Fitting a nanobody to the surface of SycN

The site on SycN, a type III secretion chaperone from a gammaproteobacterium, posed a problem of mixed chemistry. Leucines and phenylalanines lay beside glycines and charged residues, so a binder had to cover nonpolar surface without leaving buried polar groups short of partners.

Target sequence: MIEPGPDWWRAALADFGAGLGFADARAWTGDVLNLAVEEGKYLIDVERTGETVVLAVLRRAPVAEVEAKARLLLRATGFEHDHPFFLQAGLKGADVLVLAARVERAQSRGLFDALGLILGIYADMGL

Starting nanobody, numbered sequentially rather than by an antibody scheme: QVKLEESGGGSVQAGGSLRLSCAASGHISLLDTLGWFRQVPGKEREGVARIVRLVGSTWYADSVRDRFTISQDNAKNTVYLQMNSLKLEDTAIYYCTLRHRHGYRGGEDYDVWGQGTQVTVSS

Nothing was assayed, and every structure and effect on binding came from a model.

At the start, binder L30 in CDR1 rested against target E38, and binder L31 against target F112, L115, G116 and L119. CDR2 covered target L20 to F22, V37 and L119, while CDR3 reached target F112, L117 and D124. Each candidate was built on the current lead, initially this design.

With L30V installed, the binder was predicted to be far inferior. Leucine had leaned on target E38, whereas the valine variant had no reliable placement. The shorter, beta-branched side chain may have lost reach or disturbed CDR1. The substitution was dropped.

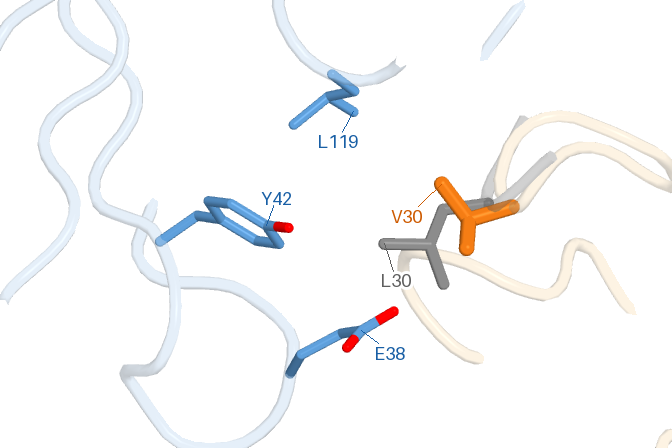
Binder L30V near target E38, Y42 and L119, with the old side chain gray, the new one orange and target residues blue. Only one of the repeated predictions is pictured each time, with dashes for its possible hydrogen bonds; the text counts only contacts that most of the models share.

In the computational screen, R53E was predicted to weaken binding greatly and was discarded. This CDR2 arginine had only grazed target E38, yet with glutamate the model found no convincing complex. Repulsion between the acids was a possible cause.

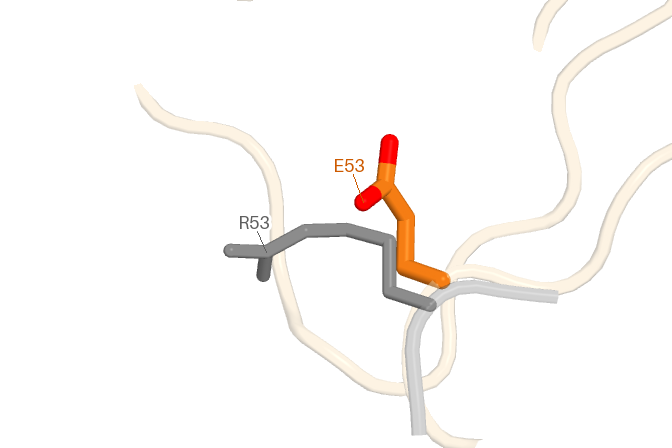
Binder R53E, with no target residue near enough to be drawn.

In terms of predicted binding, I28V+V52Y+S57N+H102R was an improvement and became the current lead. In CDR2, valine had touched target L20, while Y52 spread across target G19, L20 and G21, plausibly because glycines let a flat ring approach closely. Binder N57 kept serine's hydrogen bond to the target backbone at G21, but not at L20.

Binder position 28 stayed off the interface. In CDR3, R102 replaced a glancing histidine and pressed against target R109 despite their like charges. Binder R101 gained a salt bridge to target D15, while binder R105 lost its bridge to target D124. No single substitution could be credited.

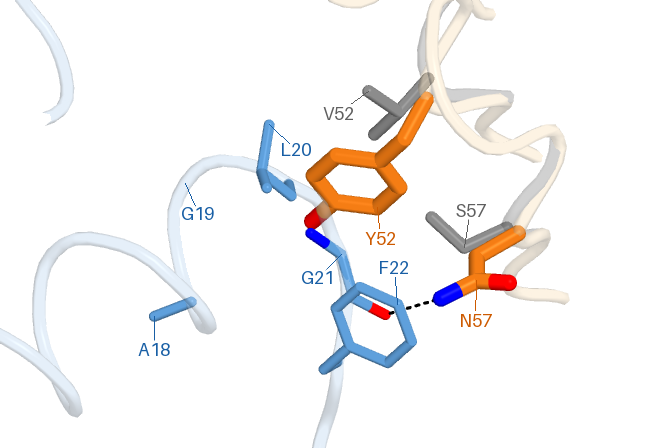
Binder V52Y and S57N beside target A18 to F22.

Carrying Y52S+Y104H, the next candidate was modelled as a much poorer binder and was set aside. Serine exchanged the ring's broad packing for a hydrogen bond to the backbone of target L20. In CDR3, histidine kept tyrosine's contacts with target P84 and L117 but traded D113 for F85. Lost coverage of the glycines may have mattered, although neither substitution was tested alone.

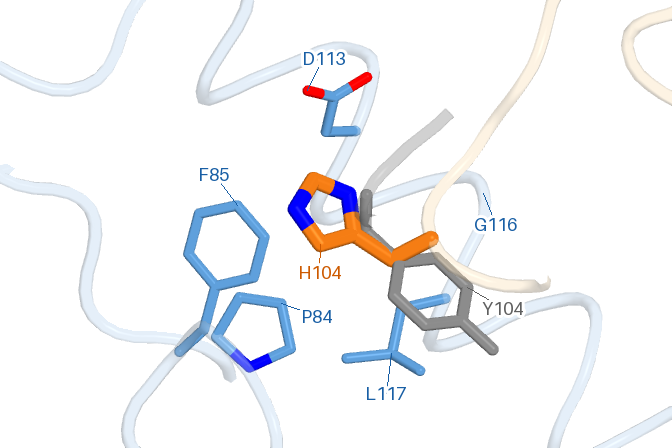
Binder Y104H among target P84, F85, D113 and L117.

The screen predicted that R105Y+D111E would strengthen binding, and both were carried forward. Binder R105 had been left without a steady partner, but tyrosine settled against target F85, Q107, G110 and D113, with its backbone hydrogen-bonded to D113. Binder Y104 gained contact with target R109 and its own backbone bond to target D113, and the close approaches of like charge between binder R101 and R102 and target R109 disappeared. Binder position 111 made no lasting contact either way. An aromatic ring seemed to suit this partly nonpolar patch, though its contribution was not isolated.

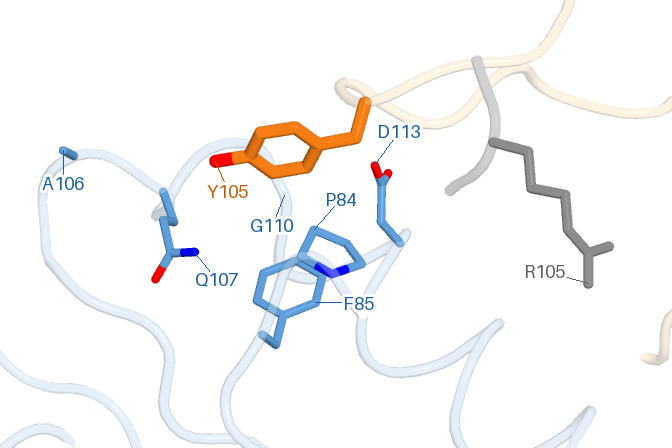
Binder R105Y near target F85, Q107, G110 and D113, with the old binder laid onto the new pose.

For predicted binding, V28I+Y52V+R101I+Y105R was a large step backward, and the current lead stood. Binder position 28 remained out of contact, and V52 kept target L20 but lost G21. Binder I101 still touched target F112 but could not pair with target D15, while binder R105 left the tyrosine's patch and merely brushed target D124. Lost packing and lost charge pairing probably both contributed.

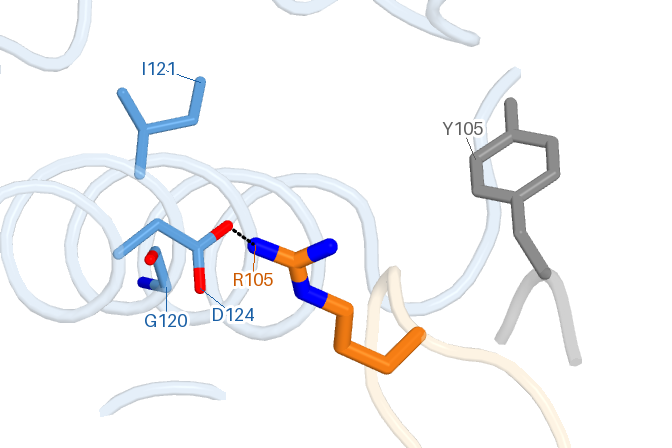
Binder Y105R near target G120, I121 and D124, with the old binder laid onto the new pose.

With L30R+Y52L+R101K+G103P in place, the binder was expected to be far worse and was not kept. No dependable complex emerged to show what became of the contacts with target E38, L20 and D15. Lysine preserved the charge at binder position 101 but not arginine's hydrogen-bonding geometry, and proline may have restricted CDR3 where glycine had skimmed target D113.

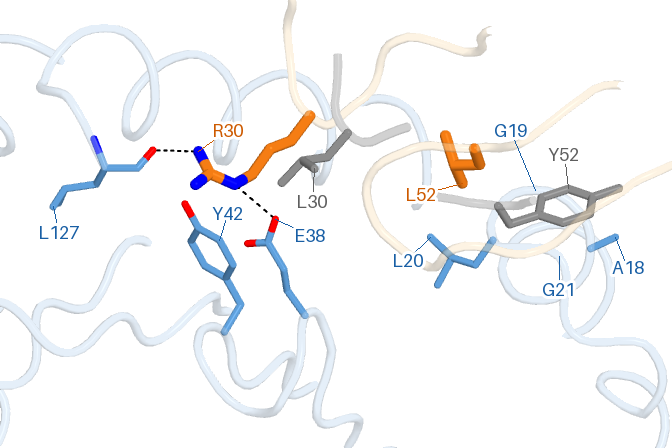
Binder L30R and Y52L with target A18 to G21, E38 and Y42.

In the screen, L31V+Y52H+L54R+R101D was predicted to weaken binding sharply and was rejected. The model could not place it with confidence. Binder L31 and L54 had covered nonpolar surface around target L119, which a smaller valine and a charged arginine would probably suit poorly. Aspartate also put an acid where binder R101 had paired with target D15.

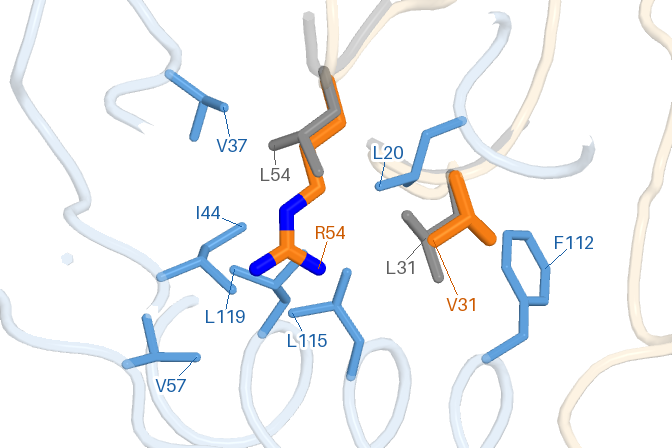
Binder L54R and L31V laid onto the earlier pose, near target V37, F112, L115 and L119.

In terms of computed binding, N57I fell far behind the current lead. Asparagine had hydrogen-bonded to the backbone of target G21, which an isoleucine side chain cannot do. The variant had no trustworthy pose, suggesting that this stretch of backbone needed a polar partner.

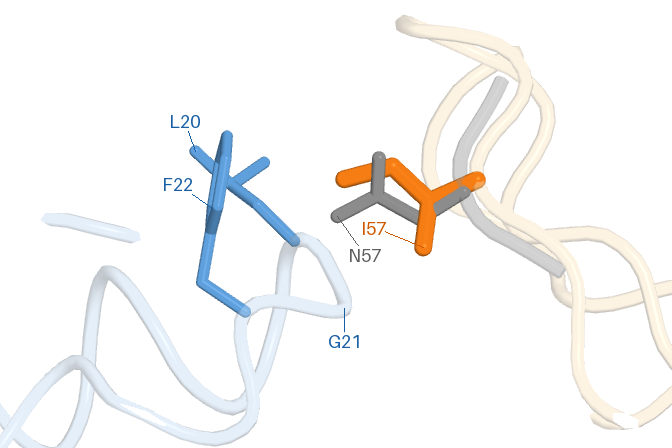
Binder N57I laid onto the earlier pose, beside target L20, G21 and F22.

With L54F installed, the binder was predicted to be inferior, so leucine stayed. Phenylalanine retained target V37 and L119 and also reached Y42, I44 and L115. However, the backbone hydrogen bond from binder position 54 to target E38 vanished, as did the packing of binder L30 and framework N74 against that glutamate. The larger ring may have gained its contacts by displacing its neighbours.

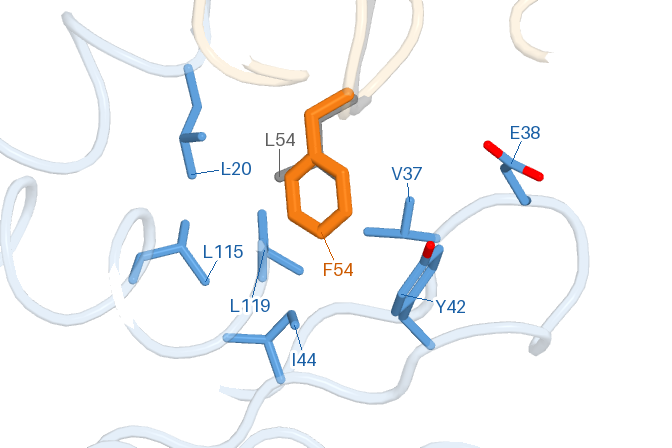
Binder L54F among target V37, E38, Y42, I44, L115 and L119.

The screen predicted much weaker binding for L30N+L31F+R101A+G106Y, which was dropped. No credible complex was found. Alanine removed the charge that had paired with target D15, and phenylalanine may have crowded the target helix around G116. Binder G106 had no steady contact, so the contacts offered no explanation there.

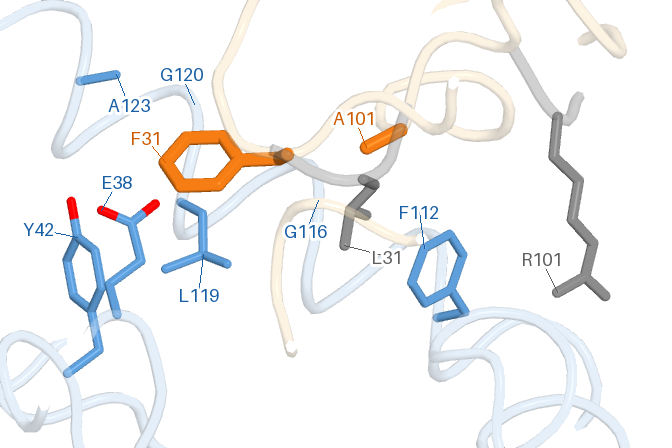
Binder L31F and R101A with target F112, G116, L119 and G120.

For modelled binding, N57D+Y105T was a major step back from the current lead, and its placement was uncertain. Aspartate lacks asparagine's side-chain hydrogen-bond donor, a likely handicap beside the backbone of target G21. Threonine was probably too small to span target F85 to D113 as tyrosine had.

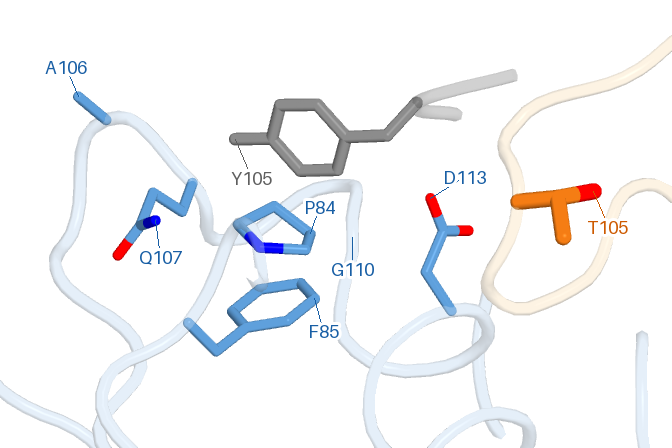
Binder Y105T laid onto the earlier pose, near target F85, Q107, G110 and D113.

Bearing L30P+Y52T+R101Q+Y104M, the binder was computed to be far inferior and was discarded. It gave no reliable pose. The substitutions removed the ring over target L20 and G21, the charge facing target D15 and the hydroxyl bonded to target R109, while proline may have distorted CDR1.

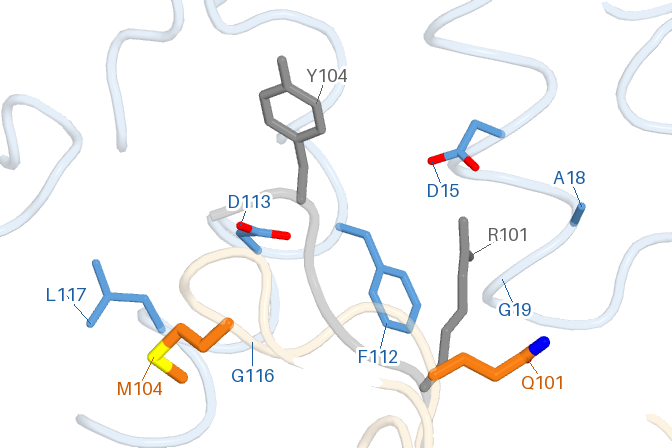
Binder Y104M and R101Q laid onto the earlier pose, near target D15, F112, D113 and L117.

In the screen, L30A+L31F+G103R+Y104R was predicted to weaken binding severely, leaving the current lead unchanged. The model settled on no clear complex. Replacing the CDR1 leucines may have spoiled the fit against target E38 and F112, and the new CDR3 arginines may have repelled target R109.

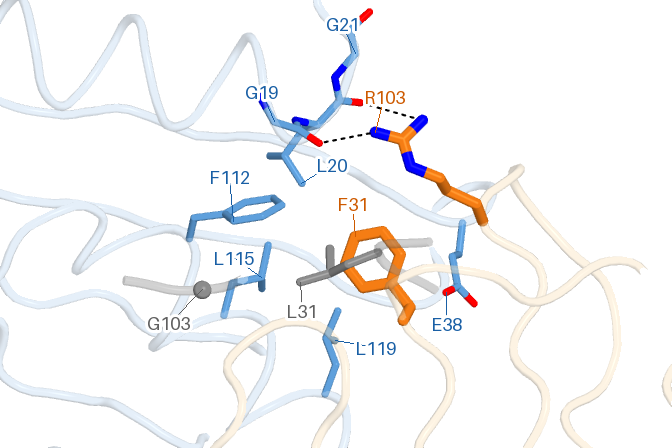
Binder L31F and G103R with target G19 to G21, F112, L115 and L119.

In terms of predicted binding, V55T improved on the current lead and was kept. This CDR2 valine had lain against target L20 and F22. Threonine, similar in shape, retained the F22 contact and hydrogen-bonded to the L20 backbone. Binder N57 also bonded to that backbone, and binder Y52 regained target G19. The hydroxyl apparently satisfied a polar group at little cost in packing.

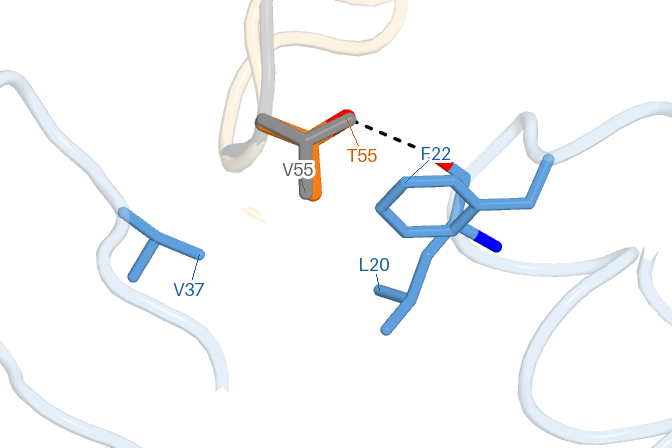
Binder V55T beside target L20, F22 and V37.

The best design overall carried I28V+V52Y+V55T+S57N+H102R+R105Y+D111E. It was predicted to bind far better than the starting nanobody, with a confidently modelled interface.

Final sequence: QVKLEESGGGSVQAGGSLRLSCAASGHVSLLDTLGWFRQVPGKEREGVARIYRLTGNTWYADSVRDRFTISQDNAKNTVYLQMNSLKLEDTAIYYCTLRHRRGYYGGEDYEVWGQGTQVTVSS

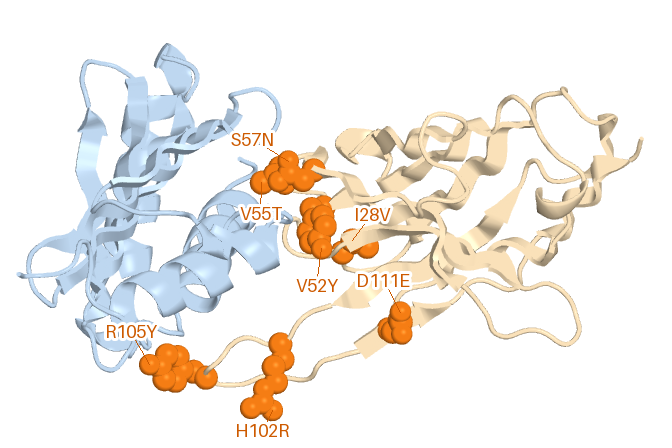
The final complex, with the target pale blue, the binder pale orange and side chains that differ from the start as orange spheres.

The predictions favored leucines at binder positions 31 and 54 over the nonpolar surface around target L119, and at position 30 against target E38. Along target G19 to F22, they favored an aromatic ring at binder position 52 and neutral hydrogen-bond donors at 55 and 57. In CDR3, they favored arginine at 101 facing target D15, with tyrosines at 104 and 105 around target R109, D113 and F85. Single substitutions supported the preferences at binder positions 30, 54, 55 and 57, while the rest were inferred from combinations. The changes to avoid in the binder were valine at 30, glutamate at 53, extra bulk at 54, a nonpolar side chain at 57 and, less certainly, loss of R101 or the interface tyrosines.